Scientist: The target is a TPM domain-containing protein from Sphingobacteriaceae: MNFSLKAILFFLVISTACGQSEKPAALSFPKSSGRVNDFGGIYSPSEEITIDSLIKSFESRSDVEIKVVSLDSTMTTVEGFNSYILRLARYWELGKKSGKDNGVLIGISPAFQRVRITNGLGLEMVLTDVEIKMILDDSMFPLFRKGEYFNGTKVGLTELTRLLEK
The starting nanobody, with both chains numbered sequentially, is: QVQLVESGGGLVQAGGSLRLSCAASGRISDNYSMGWFRQAPGKERDIVAAISWGDGKTYYADSVKGRFTISRDNAKNTVYLQMNSLKPEDTAVYYCNAFPGKDGPYDWNSSWGQGTQVTVSS

The two are predicted to dock like this:
Amino acid sequence: MNFSLKAILFFLVISTACGQSEKPAALSFPKSSGRVNDFGGIYSPSEEITIDSLIKSFESRSDVEIKVVSLDSTMTTVEGFNSYILRLARYWELGKKSGKDNGVLIGISPAFQRVRITNGLGLEMVLTDVEIKMILDDSMFPLFRKGEYFNGTKVGLTELTRLLEK
Amino acid sequence: QVQLVESGGGLVQAGGSLRLSCAASGRISDNYSMGWFRQAPGKERDIVAAISWGDGKTYYADSVKGRFTISRDNAKNTVYLQMNSLKPEDTAVYYCNAFPGKDGPYDWNSSWGQGTQVTVSS
């Protein structure tokens, strides 16, 4: 009786040891509500509509899929932010509809004052590290430092979509 | 937090050369790039050149291709900009900046250094 129970426990322990060694900083990801996912509450309803319309207009001319997400302070840690945005883009299957892996997620944390723009492998040759830095440093961040999240997002999207249409 | 110090600027006649240096106070991660940027009075800051710290891949703005060369010395945590065939249009304050690749993240409170002045006389 005890030998049979010990064998079952040993088998179960071996099975759990094959799992990934991930920290459970994010036990679940939120569902996407569309192109604009304002969990951080940085946009008014009318501003969300404007950002959605900008992305929708671009997507009508392109296979590229773009989403914006703002995080609240509880969704991740400062250390986990980078990984959280990447994993969220994967969870939402961003850029998979075309079969080209051509999605872009703009992740914004007001609490950590950080942005990650992550793109699928289909866009690696289109979006360079230098171009992303210049969009952030010269277009978005001057406005974000003033608390103008909508204006910064709008200018950043304008520059990003211009690069994607080249 | 790594500090970056630009040096090597000065006054030079058109057609001349200068070599800029950017020394980092500590180790730069292989997933970072080091870049040279410039800002003329009353103008926006522009990218000039960048180099990936890990694999040495380079980027050049069209206006400087064939005239400027970026290089790195990983052992000294230093990046260089060799500027040849200088033109009056190259007159600006030159800044260096380290930045992550696409893996990010970017902190919107990061600041620029004082830079180094390059003046090209006709």

Colleague: All structures and binding outcomes here are computed predictions, not measurements.

Scientist: How would binding shift if the binder took on K to N at position 102, in CDR3?

Colleague: It would probably not shift, so K102 stays. Asparagine gives up the salt bridge to target E124 and packing along L127 to D129. A new backbone hydrogen bond to target R116 may compensate.

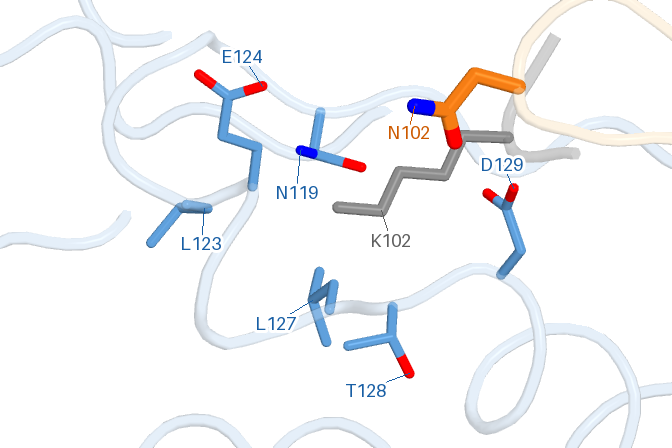
K to N at position 102 near target E124 and D129, with the old side chain gray, the new orange and target residues blue. Only one of the repeated predictions is pictured each time, with dashes for its possible hydrogen bonds; the discussion ignores those that don't recur across predictions.

Scientist: Is binding preserved, improved or reduced following G to E at CDR3 position 104?

Colleague: Preserved, in the prediction, and the running best stands. Either residue only grazes target N82. Nearby, binder K102 trades a hydrogen bond to target L127 for one to N119, and binder D103 loses one to R116.

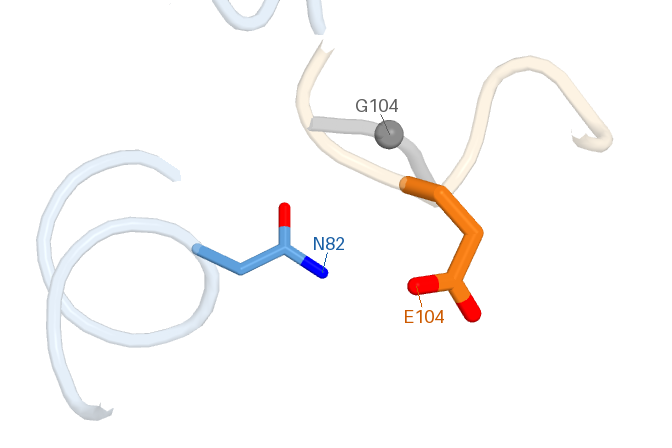
G to E at position 104, with target N82.

Scientist: Does N to Y at CDR3 position 97 make this a weaker binder?

Colleague: Yes, far weaker by prediction, and it is dropped. Asparagine hydrogen-bonds to target K133, whereas tyrosine yields no reliable complex. The ring may be too bulky here.

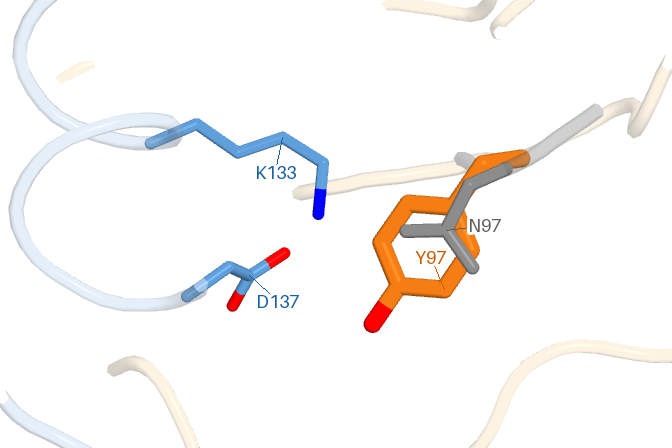
N to Y at position 97, with target K133 and D137.

Scientist: How do G to S at position 101 and Y to T at position 106, both in CDR3, alter recognition?

Colleague: Predicted recognition worsens, so neither is kept. Position 101 still just brushes target D129. Threonine retains the backbone hydrogen bond to target V115 and packing against L136 and F141, but no longer reaches K133. Losing the ring may matter, though the substitutions are not separated.

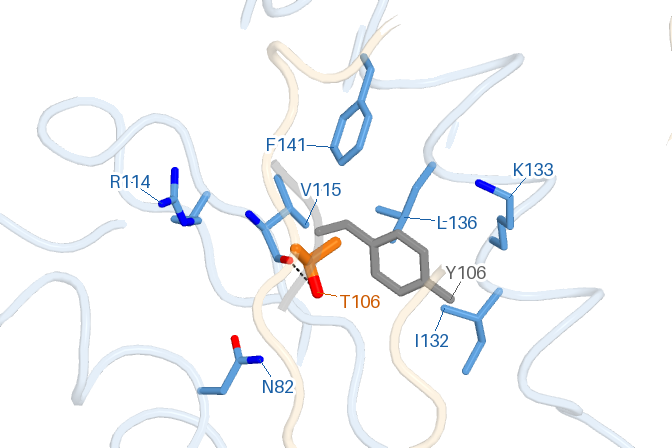
Y to T at position 106, with target V115, K133, L136 and F141.

Scientist: Do F to M at position 99 and W to D at position 108, both in CDR3, strengthen or weaken the complex?

Colleague: They are predicted to weaken it greatly, and are discarded. Binder F99 rests on target K133, while W108 nestles among target I108, P110, V115, F141, F144 and Y149. Aspartate should suit that greasy pocket poorly, but the candidate has no dependable pose, and either change could contribute.

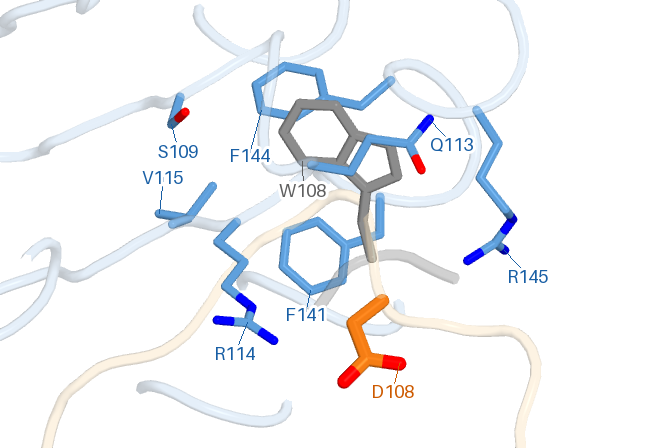
W to D at position 108, laid onto the earlier design's pose, with target V115, F141 and F144.

Scientist: Does binding get worse or better with N to R at position 97?

Colleague: Much worse, most likely, so N97 stays. No convincing complex forms. Arginine replaces a hydrogen-bond partner of target K133 with a long, positive side chain, which plausibly repels it.

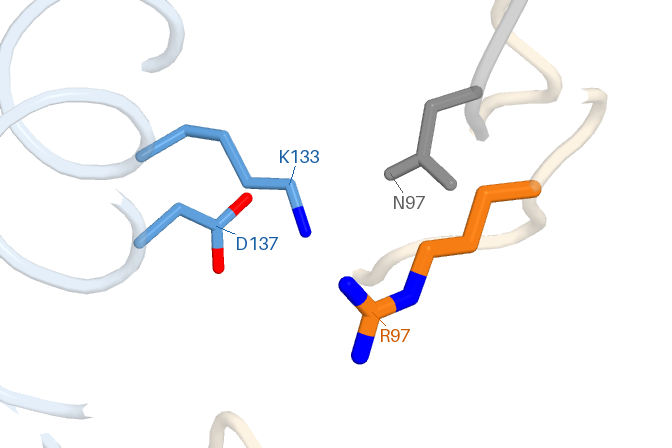
N to R at position 97, with target K133 and D137.

Scientist: How would binding shift with N to A at position 97 and Y to E at position 106?

Colleague: It would likely weaken sharply, leaving the running best unchanged. The pose is uncertain. Alanine cannot hydrogen-bond to target K133, and glutamate replaces a ring lying against target L136 and F141. Either could be responsible.

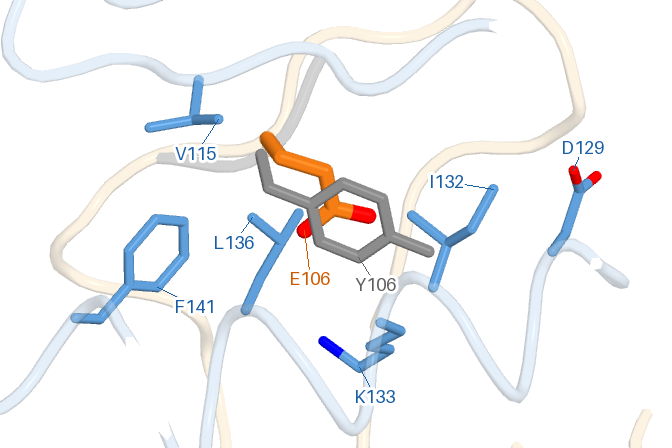
Y to E at position 106, with target K133, L136 and F141.

Scientist: Is binding preserved, improved or reduced following N to E at position 97?

Colleague: Improved, by prediction, and this becomes the running best. The hydrogen bond to target K133 becomes a salt bridge. That apparently outweighs the like charge of nearby target D137 and binder F37's lost contact with M134.

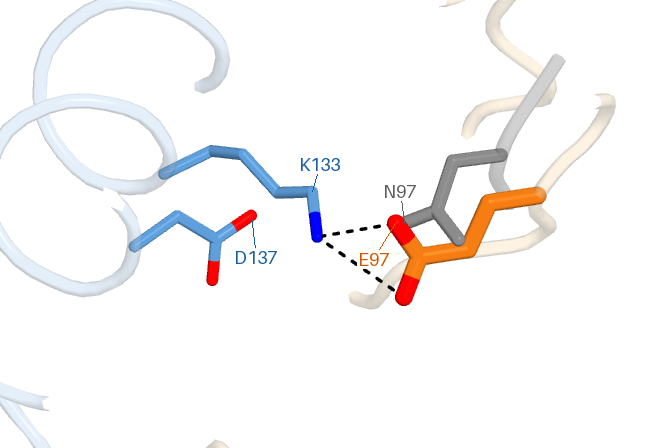
N to E at position 97, with target K133 and D137.

Scientist: Do G to E at position 104 and Y to F at position 106 make it a weaker binder?

Colleague: No, a stronger one is predicted, and both carry forward. Phenylalanine keeps tyrosine's contacts, E104 hardly meets target N82, and binder K102 gains a hydrogen bond to target N119. Shedding a hydroxyl may suit the hydrophobic patch, but that change is never tried alone, and E104 was neutral on an earlier background.

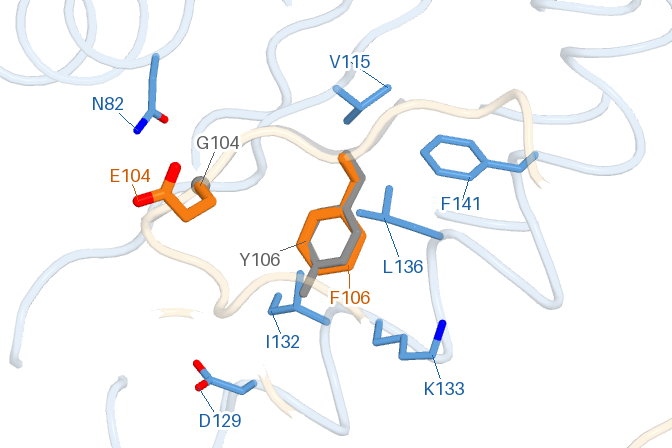
Y to F at position 106 and G to E at position 104, with target N82, L136 and F141.

Scientist: How does F to R at position 106 alter recognition?

Colleague: It is predicted to worsen, so F106 stays. Arginine still lies against target L136 and F141 and adds a salt bridge to D137. However, its charge sits near target K133, where the ring used to pack, which probably costs more.

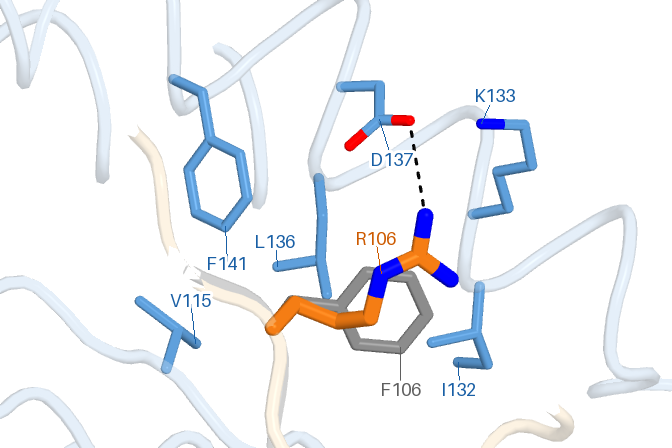
F to R at position 106, with target K133, D137 and F141.

Scientist: Does F to R at position 99 strengthen or weaken the complex?

Colleague: It weakens the modelled complex greatly and is set aside. No trustworthy pose emerges. Phenylalanine packs against target K133, so swapping that nonpolar surface for a like charge is a plausible cause.

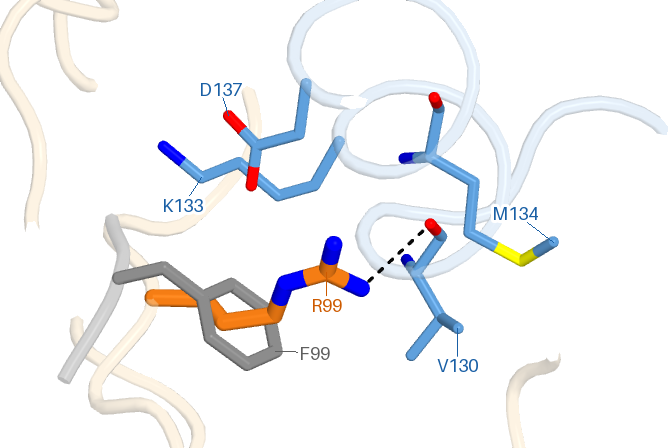
F to R at position 99, with target V130, K133 and M134.

Scientist: Does binding get worse or better with E to N at position 97?

Colleague: Worse, most likely, so E97 remains. The salt bridge with target K133 reverts to a hydrogen bond. Relief from target D137's charge seems insufficient compensation, which supports the value of the ion pair.

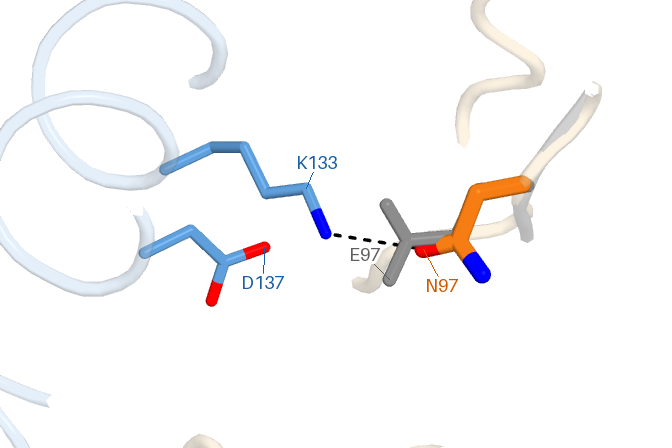
E to N at position 97, with target K133 and D137.

Scientist: How would binding shift with P to D at CDR3 position 105?

Colleague: It would probably strengthen, giving a new running best. Aspartate keeps proline's packing against target F81 and N82, reaches R116 and forms a salt bridge with R114. Its backbone also hydrogen-bonds to N82, possibly because proline's ring is gone.

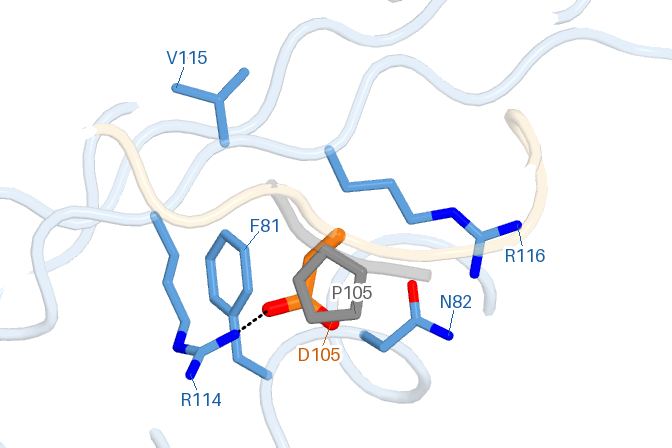
P to D at position 105, with target F81, N82, R114 and R116.

Scientist: Is binding preserved, improved or reduced following D to N at CDR3 position 103?

Colleague: Preserved, as modelled, and D103 stays. Asparagine removes a like charge near target E124 and hydrogen-bonds to T118 and N119. But its backbone bond to target N82 goes, as does binder K102's bond to N119, so the changes may cancel.

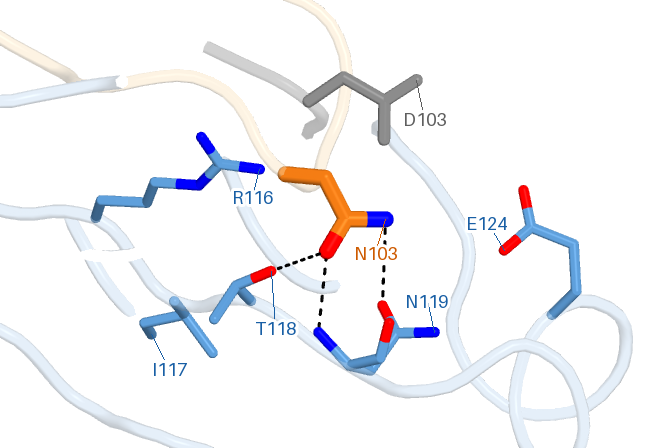
D to N at position 103, with target T118, N119 and E124.

Scientist: Does S to L at position 33, in CDR1, make it a weaker binder?

Colleague: No, it is predicted to be stronger and becomes the running best. Serine has no lasting contact, while leucine reaches target D129 and packs against it, probably extending the buried surface.

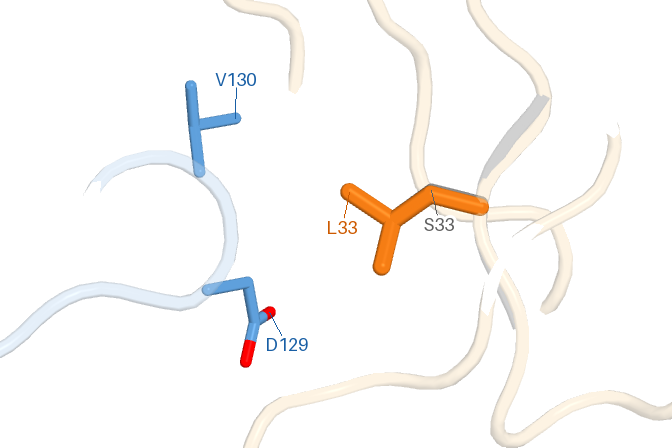
S to L at position 33, with target D129 and V130.

Scientist: How do F to W at position 99 and F to Y at position 106 alter recognition?

Colleague: Predicted recognition worsens, and neither is kept. Tryptophan still rests on target K133, while tyrosine loses phenylalanine's contact with target I132. Extra bulk at 99 or the hydroxyl at 106 could explain it.

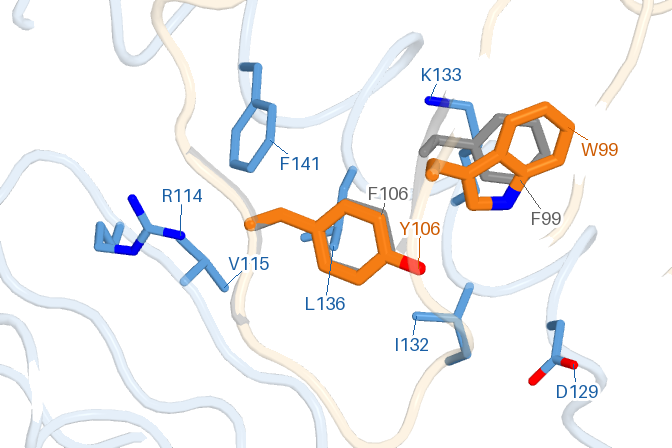
F to Y at position 106 and F to W at position 99, with target I132, K133 and F141.

Scientist: Do K to P at position 102 and N to L at position 109, also in CDR3, strengthen or weaken the complex?

Colleague: They weaken it greatly in the prediction and are dropped. No reliable pose remains. Proline cannot reproduce lysine's bonds to target N119 and E124, and leucine cannot make asparagine's to Q113. Since asparagine was tolerated at 102, proline's backbone constraint or the change at 109 seems likelier than lost charge.

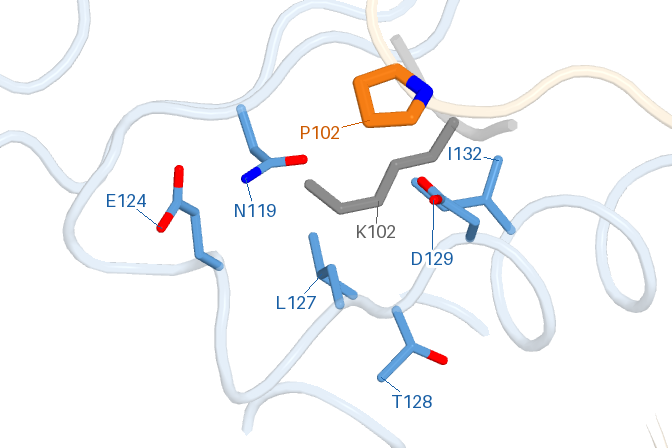
K to P at position 102, with target N119, E124 and D129.

Scientist: Does binding get worse or better with D to M at position 105?

Colleague: Most likely neither, so D105 stays. Methionine keeps the backbone bond to target N82 and packs against V78, F81 and R114, while binder D107 takes over the salt bridge to R114. Position 105 itself apparently need not be charged.

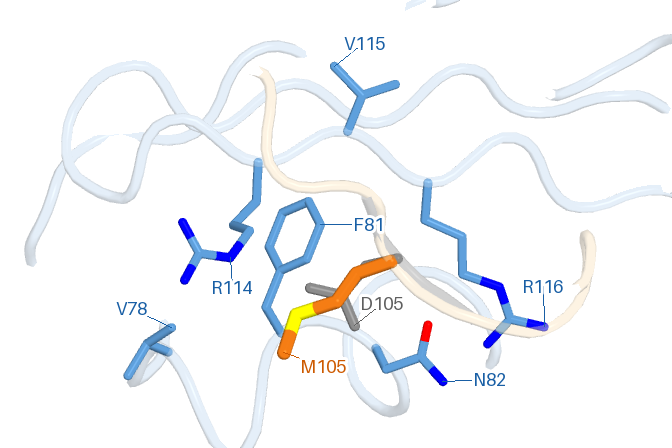
D to M at position 105, with target V78, F81, N82 and R114.

Scientist: Which design is best overall?

Colleague: The one carrying L33, E97, E104, D105 and F106, predicted to bind far better than the start: QVQLVESGGGLVQAGGSLRLSCAASGRISDNYLMGWFRQAPGKERDIVAAISWGDGKTYYADSVKGRFTISRDNAKNTVYLQMNSLKPEDTAVYYCEAFPGKDEDFDWNSSWGQGTQVTVSS

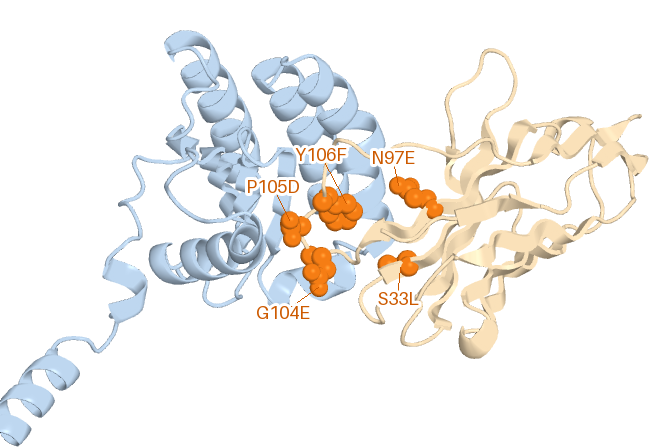
The final complex, with the target pale blue, the binder pale orange and the changed side chains as orange spheres.

Scientist: What does this target want from a binder?

Colleague: The predictions favor a CDR3 that seats W108 in the hydrophobic pocket and F106 against target I132, L136 and F141, their backbones pairing with target Q113 and V115. Target K133 is best met by an acid at binder position 97 and phenylalanine at 99. At 105, aspartate or methionine serves, each with a backbone bond to target N82. Leucine at 33 adds packing, while 102 and 103 tolerate asparagine and 104 makes little contact.

The predictions disfavor arginine at 97, 99 or 106, all near target K133, and tyrosine at 97. With less certainty, since the changes came in pairs, they also disfavor losing the ring at 108, proline at 102 and leucine at 109.